# Fitting a minibinder to a MarR-family regulator

A proline sits within a helix of this target, offering a small nonpolar ring and no backbone NH for hydrogen bonding. The protein is a MarR-family DNA-binding transcriptional regulator from Rhodospirillales, and its partner here is a 69-residue minibinder. All structures are computer models, and their binding effects are predicted, not measured.

Target: MARAPLKSPVPLVDGQQDPLALDHFVPYRVSVLSNIISRSVAQLYASQFELTIPEWRVMVVLGQEEAIGETMCANSVAMRTAMDKVQVSRAVSRMLQAGLIDRAIDRDDRRRSVLRLTEKGHQVYAEIVPAALKYEAELLATLSDEQRDSLNNLISVLTTAARDLESAVLGRRARAVVRDEE

Starting binder: DKEREFFDAAIKFMEKELPKEKVEKFKEDAELFEKSGYLNDFVHYVKYSSGSKKVYEFVLRQLKKLRRQ

Folding the sequences together gives this model.
Amino acid sequence: MARAPLKSPVPLVDGQQDPLALDHFVPYRVSVLSNIISRSVAQLYASQFELTIPEWRVMVVLGQEEAIGETMCANSVAMRTAMDKVQVSRAVSRMLQAGLIDRAIDRDDRRRSVLRLTEKGHQVYAEIVPAALKYEAELLATLSDEQRDSLNNLISVLTTAARDLESAVLGRRARAVVRDEE
Amino acid sequence: DKEREFFDAAIKFMEKELPKEKVEKFKEDAELFEKSGYLNDFVHYVKYSSGSKKVYEFVLRQLKKLRRQ
Repeated sequence: MARAPLKSPVPLVDGQQDPLALDHFVPYRVSVLSNIISRSVAQLYASQFELTIPEWRVMVVLGQEEAIGETMCANSVAMRTAMDKVQVSRAVSRMLQAGLIDRAIDRDDRRRSVLRLTEKGHQVYAEIVPAALKYEAELLATLSDEQRDSLNNLISVLTTAARDLESAVLGRRARAVVRDEE
Repeated sequence: DKEREFFDAAIKFMEKELPKEKVEKFKEDAELFEKSGYLNDFVHYVKYSSGSKKVYEFVLRQLKKLRRQ
């Protein structure tokens, strides 16, 4: 038996008692799913390695960039993770204290520092990754290969759209401020 | 397929170079990396988990060989 189709979005109707239905509001549903997944993945590393979710995310980004031979400053980490800059700064500070990452001055620009995983950081990352992949396999277990491909494509499309919308909003606000000052 | 050959070659080399207990763990973990398609992360995992530079260098060469095909 095929699954019933998803409900259509609730239309806006003047004078009706049906406000925005969060059960059908995609941004809210994505946020809920993300929170559930993040908490579940955190159980793989929080107790054994005393890592917080922000610290794990920094570790993943640094591990990925080092695999392709690139270095990364803290501002780039914030952009890549879409995390609040204060969250990133606190995570970086704690990881420096724990010896999981180190900081070096960019040889091309002395006002810049770059971050990378230490030997200890790499070993911690390597211990967590297989458990994280096992979680992913279990999460996706009921999906066909076609459904997994569709899911990956939709995540990519929505990520791009959300970033474009954010950029457009910021650009309109900047232009509006300039016009109001005239 | 080519990715399965990569993992098979890596495991076969590990059987020659690593204790049996480590090889069994790598066999189990390799299935996760193969299913997920994370080949670079597998090489990284071998580098930091095998305890053998020789195994790491072999697996890295096999990945480079795969990508030239």

That proline is the target's Pro130, flanked by Val129 and Leu133. The binder faces it with helix 2, helix 3 and the loop between them. Every replacement is in the binder, and each variant is built from and compared with the best design so far.

## Helix 2 and the helices that follow

What do Leu32Glu and Phe33Gln do together?

Result: The pair is predicted to bind far worse, with no reliable docking. Leu32 rests against the target's Leu133 and Lys134, and Phe33 against Val129 and Leu133. Polar side chains probably cover this greasy patch poorly.

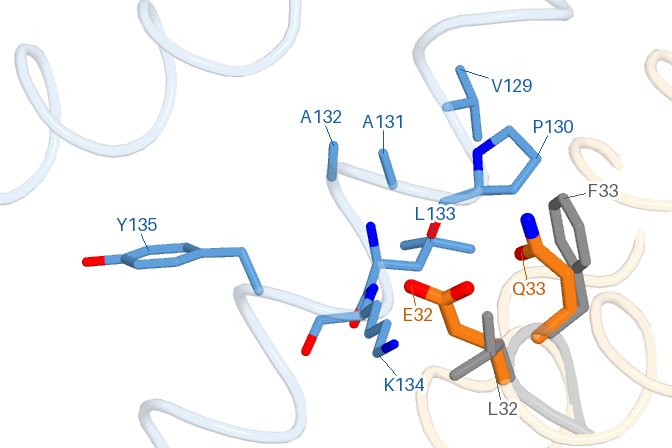
Leu32Glu and Phe33Gln, overlaid on the earlier pose near Val129 to Tyr135, with old side chains gray, new ones orange and target residues blue. These views use one predicted model apiece and draw its polar contacts as dashes; some don't hold up in repeat predictions, and the text doesn't count them.

How does Phe33Tyr fare with His44Glu?

Result: This is computed to be unfavorable, and the pose is uncertain. His44 hydrogen-bonds to the target's His122 and leans on Tyr125. Tyrosine keeps the ring at 33, so trading histidine for a negative charge is the likelier cause.

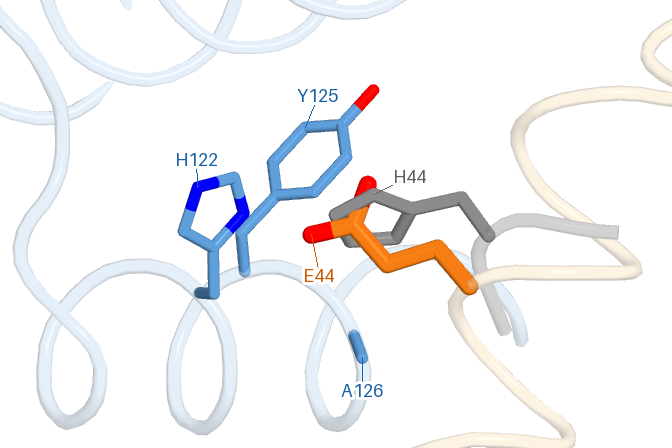
His44Glu beside the target's His122, Tyr125 and Ala126.

What about Val55Leu, in helix 4?

Result: It is expected to help, and it is carried forward. Neither side chain steadily touches the target, so contacts do not explain the gain. Leucine favors helices more than valine does and may steady the fold.

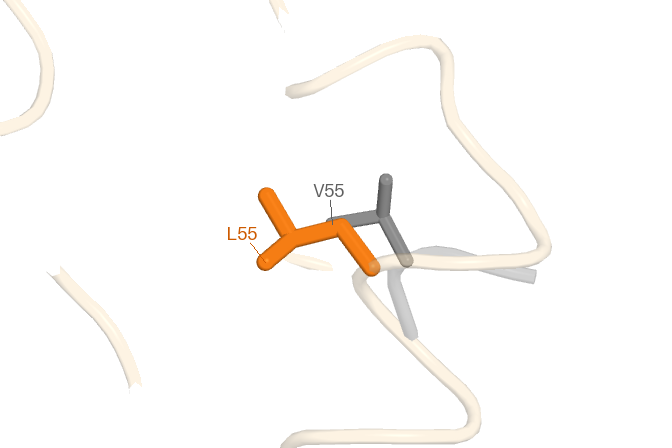
Val55Leu, with no target residue close enough to draw.

## Around Pro130 and Leu133

What happens with Lys35Tyr and Tyr45Lys?

Result: Predicted binding is far worse, and no convincing pose emerges. Lys35 lies near the target's like-charged Arg148, while Tyr45 covers Pro130. Aromatic rings sit well against proline, and a flexible, charged lysine may be a poor substitute.

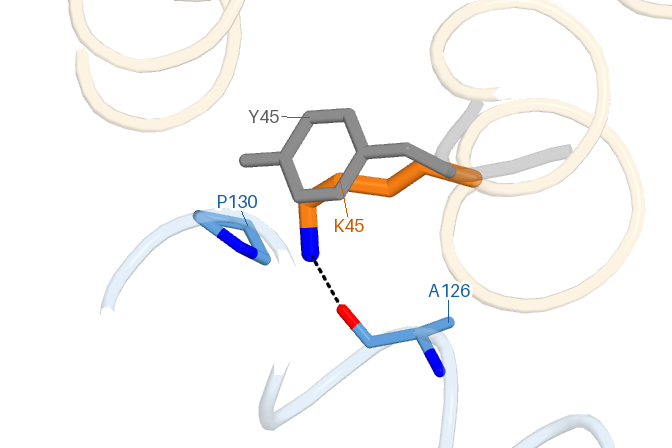
Tyr45Lys near the target's Ala126 and Pro130.

How do Leu32Pro and Tyr38Asp compare?

Result: They are computed to be strongly unfavorable, leaving the binder's placement unresolved. Both original residues touch the target's Leu133. Proline may distort helix 2, while aspartate brings a charge to a nonpolar contact in the loop.

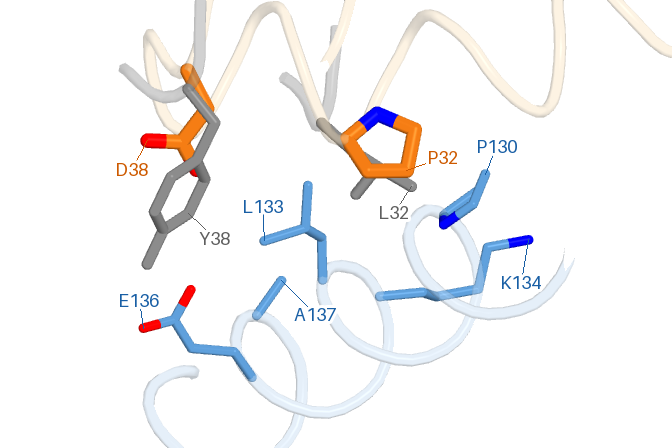
Leu32Pro and Tyr38Asp around the target's Leu133, Lys134 and Glu136.

What follows from Asp41Trp with Tyr45Phe?

Result: The pair is expected to hurt badly, and its pose cannot be trusted. Asp41 hydrogen-bonds to the target's Tyr125, where tryptophan may be too bulky. Phenylalanine retains a ring for Pro130, making it the less likely culprit.

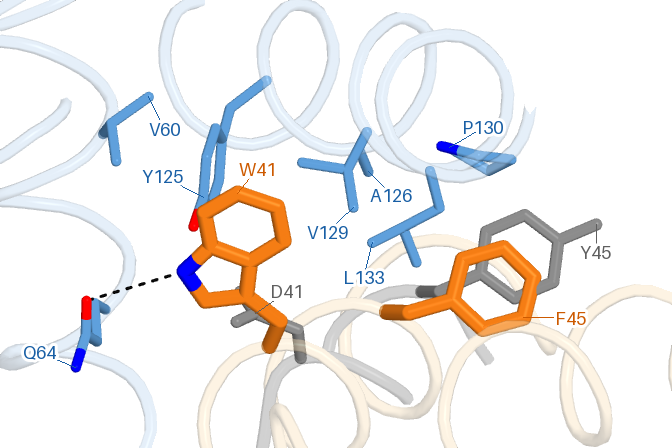
Asp41Trp and Tyr45Phe near the target's Gln64, Tyr125 and Pro130.

What does Phe33Tyr do alongside Ser36Ala?

Result: This variant is predicted to bind better, and both replacements are kept. Tyr33 meets the target's Val129, Pro130 and Leu133 just as phenylalanine does. Ala36 still grazes Leu133 but loses serine's faint contact with Glu136. Alanine may stabilize the helix, though the credit cannot be divided.

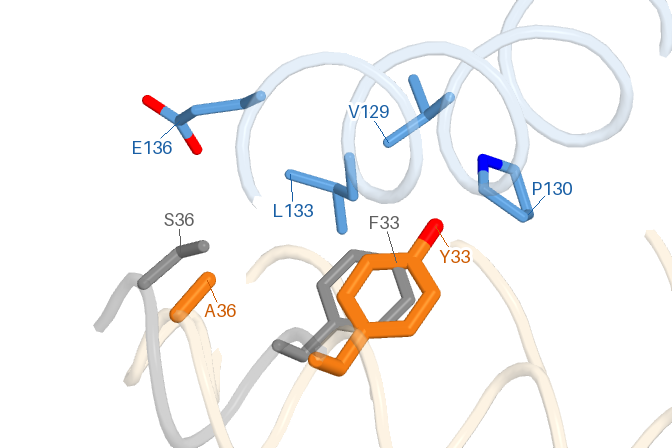
Phe33Tyr and Ser36Ala by the target's Val129, Pro130, Leu133 and Glu136.

How about Leu32Met with Tyr45Arg?

Result: The combination is computed to be highly unfavorable, with no dependable pose. Methionine is a floppier partner than leucine for the target's Leu133 and Lys134, and arginine replaces the ring over Pro130 with a charge. Either could contribute.

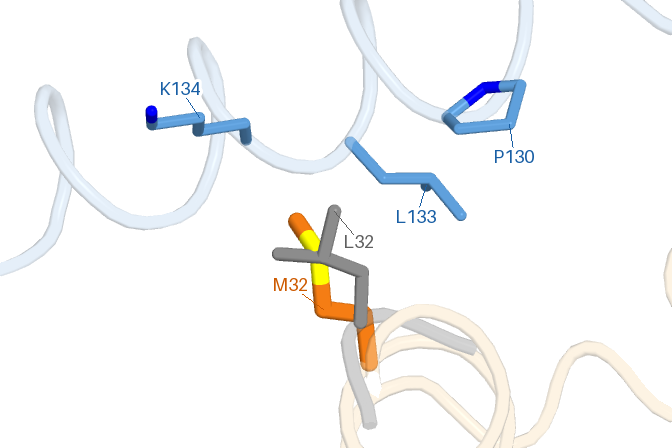
Leu32Met beside the target's Pro130, Leu133 and Lys134.

What comes of Tyr45Leu and Ser49Asp?

Result: They are expected to hurt greatly, and the model cannot place the binder with confidence. Leucine lacks a flat face for Pro130. Ser49 brushes the target's Ala126 and Glu127, so aspartate there may be repelled by the glutamate.

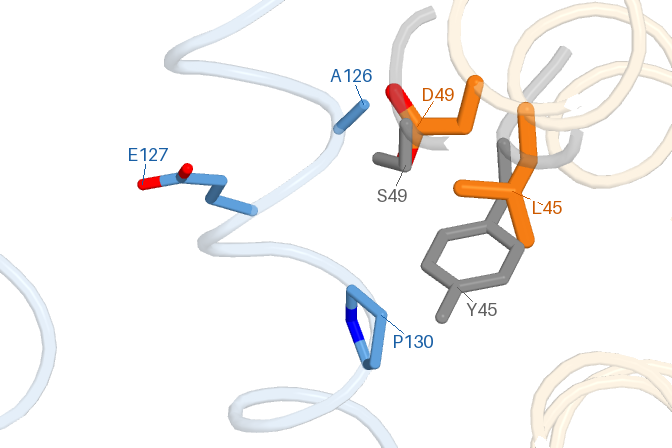
Tyr45Leu and Ser49Asp near the target's Ala126, Glu127 and Pro130.

## The loop and the start of helix 3

What is the effect of Tyr38Leu with Arg61Ser?

Result: The pair is computed to be favorable and joins the best design so far. Leu38 preserves the nonpolar contact with the target's Leu133, and the binder's Tyr45 gains a contact with Ala126. Position 61, in helix 4, has no steady target contact either way, although an indirect contribution remains possible.

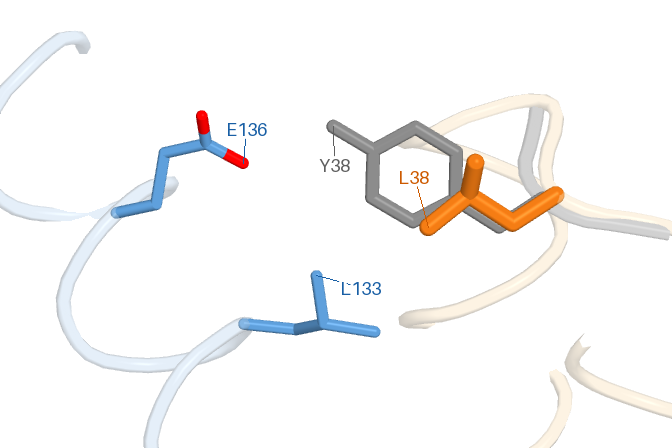
Tyr38Leu next to the target's Leu133 and Glu136.

How do Asn40Pro and His44Met fare?

Result: The variant is predicted to bind better, so both carry forward. Asn40 has no lasting target contact, whereas Pro40 nestles against Ala67 and Ile68. His44 by now lies against Ala67, and methionine keeps that contact, while the binder's Tyr33 loses touch with Pro130. Proline suits the start of a helix, and the added nonpolar contact may explain the pair's advantage.

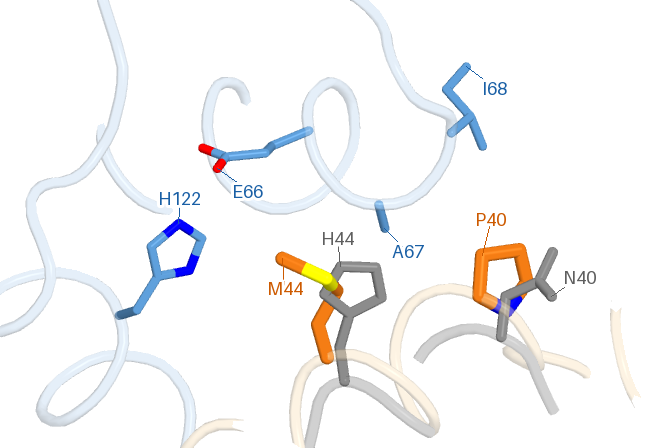
Asn40Pro and His44Met by the target's Ala67, Ile68 and His122.

## Across the face of helices 2 and 3

What happens when Asp29Val accompanies Tyr45Arg?

Result: Binding is predicted to be far worse. Val29 touches the target's Pro130 as aspartate does. Arg45 stays against Ala126 and hydrogen-bonds to its backbone, but leaves Pro130. Nearby, Leu32 loses Lys134, Tyr33 trades Leu133 for Pro130, and Ala36 settles against Leu133. The new hydrogen bond apparently cannot make up for the lost ring and shifted packing.

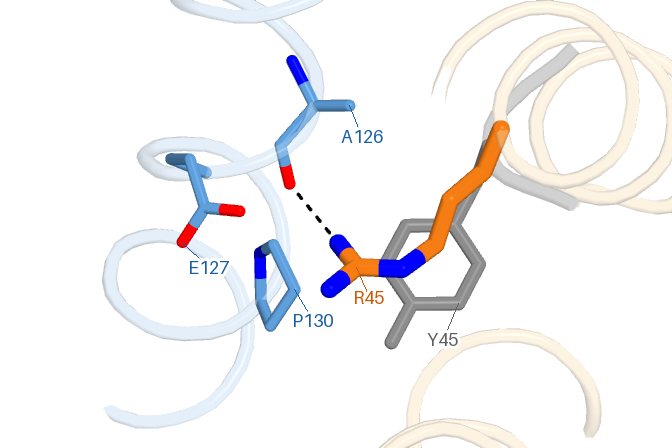
Tyr45Arg near the target's Ala126, Glu127 and Pro130.

What does Lys35Gln do alone?

Result: Predicted binding is about the same, and Lys35 stays. Glutamine removes the positive charge near the target's Arg148 and only skims that residue and Ala137. The repulsion seems to cost little, perhaps because water screens it.

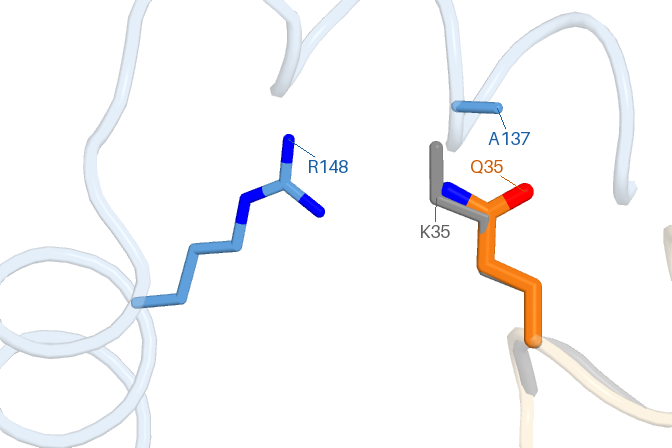
Lys35Gln near the target's Ala137 and Arg148.

How does Leu32Phe fare with Tyr33Met?

Result: The pair is computed to be very unfavorable, without a credible pose. Leu32 fits against the target's Pro130, Leu133 and Lys134, and Tyr33 against Val129 and Leu133. Both replacements are hydrophobic, which suggests that shape matters here as well as greasiness.

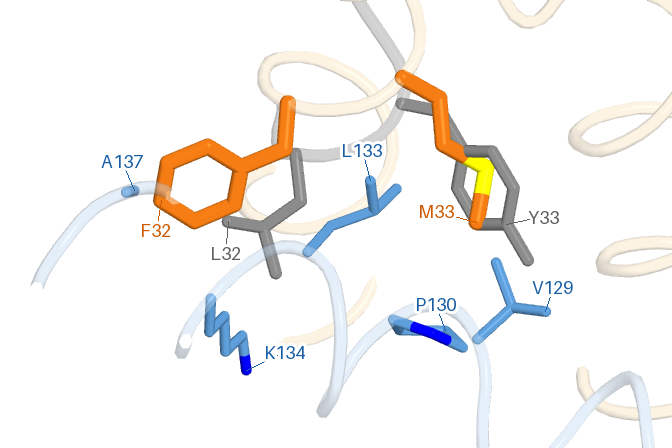
Leu32Phe and Tyr33Met around the target's Val129, Pro130, Leu133 and Lys134.

What about Asp41Glu with Tyr45Phe?

Result: The pair is expected to make little difference and is not kept. Asp41 now only brushes the target's Gln64, Ala67 and Tyr125, while the longer glutamate rests on Ala67. Phe45 keeps both Ala126 and Pro130. The hydroxyl at 45 therefore looks dispensable, pointing to tryptophan as the trouble in the earlier Phe45 variant.

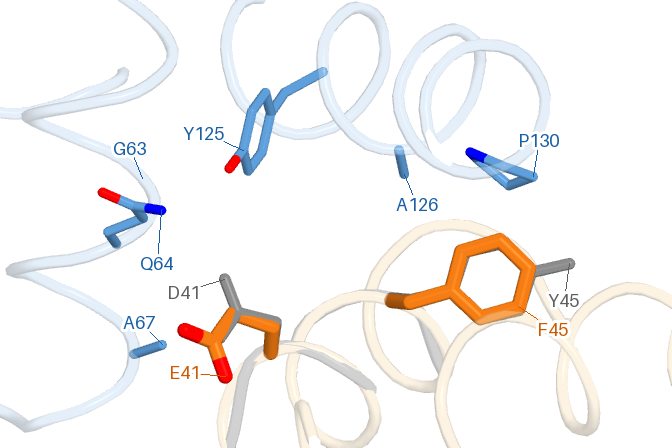
Asp41Glu and Tyr45Phe near the target's Gln64, Ala67, Ala126 and Pro130.

## Where helix 2 meets the loop

What follows from Tyr33Phe and Leu38Ala?

Result: They are predicted to bind worse. Phe33 keeps the target's Val129 and Leu133 and adds Pro130, but Ala38 no longer reaches Leu133. That missing contact is the likelier cause.

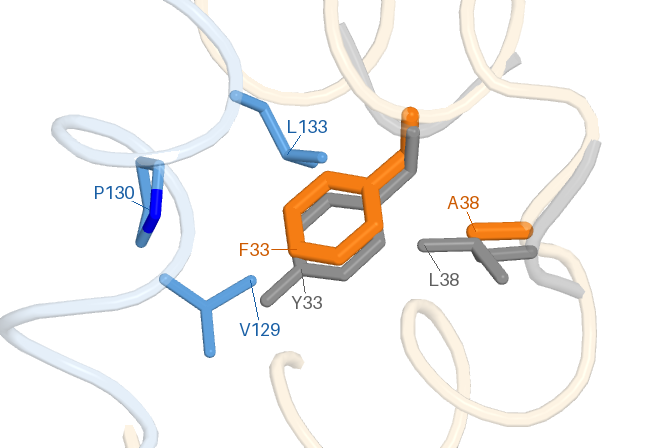
Tyr33Phe and Leu38Ala by the target's Val129, Pro130 and Leu133.

How does Tyr33Val fare with Leu38Ala?

Result: This is expected to hurt severely, and the docking becomes uncertain. It differs from the previous variant only at 33, so valine in place of phenylalanine accounts for the further predicted loss. It is probably too short to span the target's Val129 and Leu133.

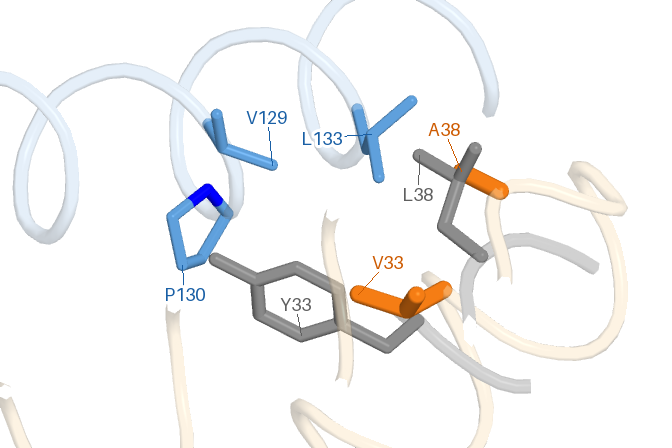
Tyr33Val and Leu38Ala by the target's Val129, Pro130 and Leu133.

## What this target wants from a binder

The best design overall carries Phe33Tyr, Ser36Ala, Tyr38Leu, Asn40Pro, His44Met, Val55Leu and Arg61Ser. It is predicted to bind far better than the start, with a confidently modelled interface.

Final binder: DKEREFFDAAIKFMEKELPKEKVEKFKEDAELYEKAGLLPDFVMYVKYSSGSKKLYEFVLSQLKKLRRQ

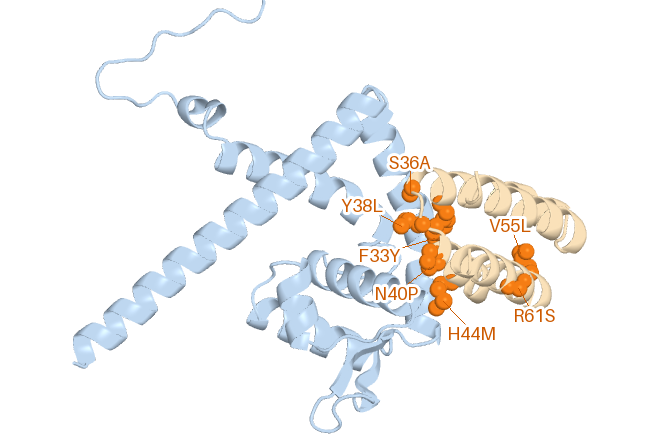
The final complex, with the target pale blue, the binder pale orange and side chains that differ from the start as orange spheres.

The predictions favor nonpolar cover for the target's Val129, Pro130 and Leu133. On the binder, that means leucine at 32, an aromatic ring at 33, a side chain large enough to reach Leu133 at 38, and tyrosine or phenylalanine at 45 over Ala126 and Pro130. Pro40 and Met44, favored as a pair, meet the Ala67 and Ile68 patch. Asp29 touches Pro130, and Tyr48, never varied, lies against His122 and Gln123.

The models tolerate glutamine at 35 and glutamate at 41. They argue against charges at 32, 38 and 45, proline at 32, small side chains at 33 or 38, and probably tryptophan at 41 or glutamate at 44. Most of these cautions come from paired replacements, so each is an inference about what drives the predicted loss.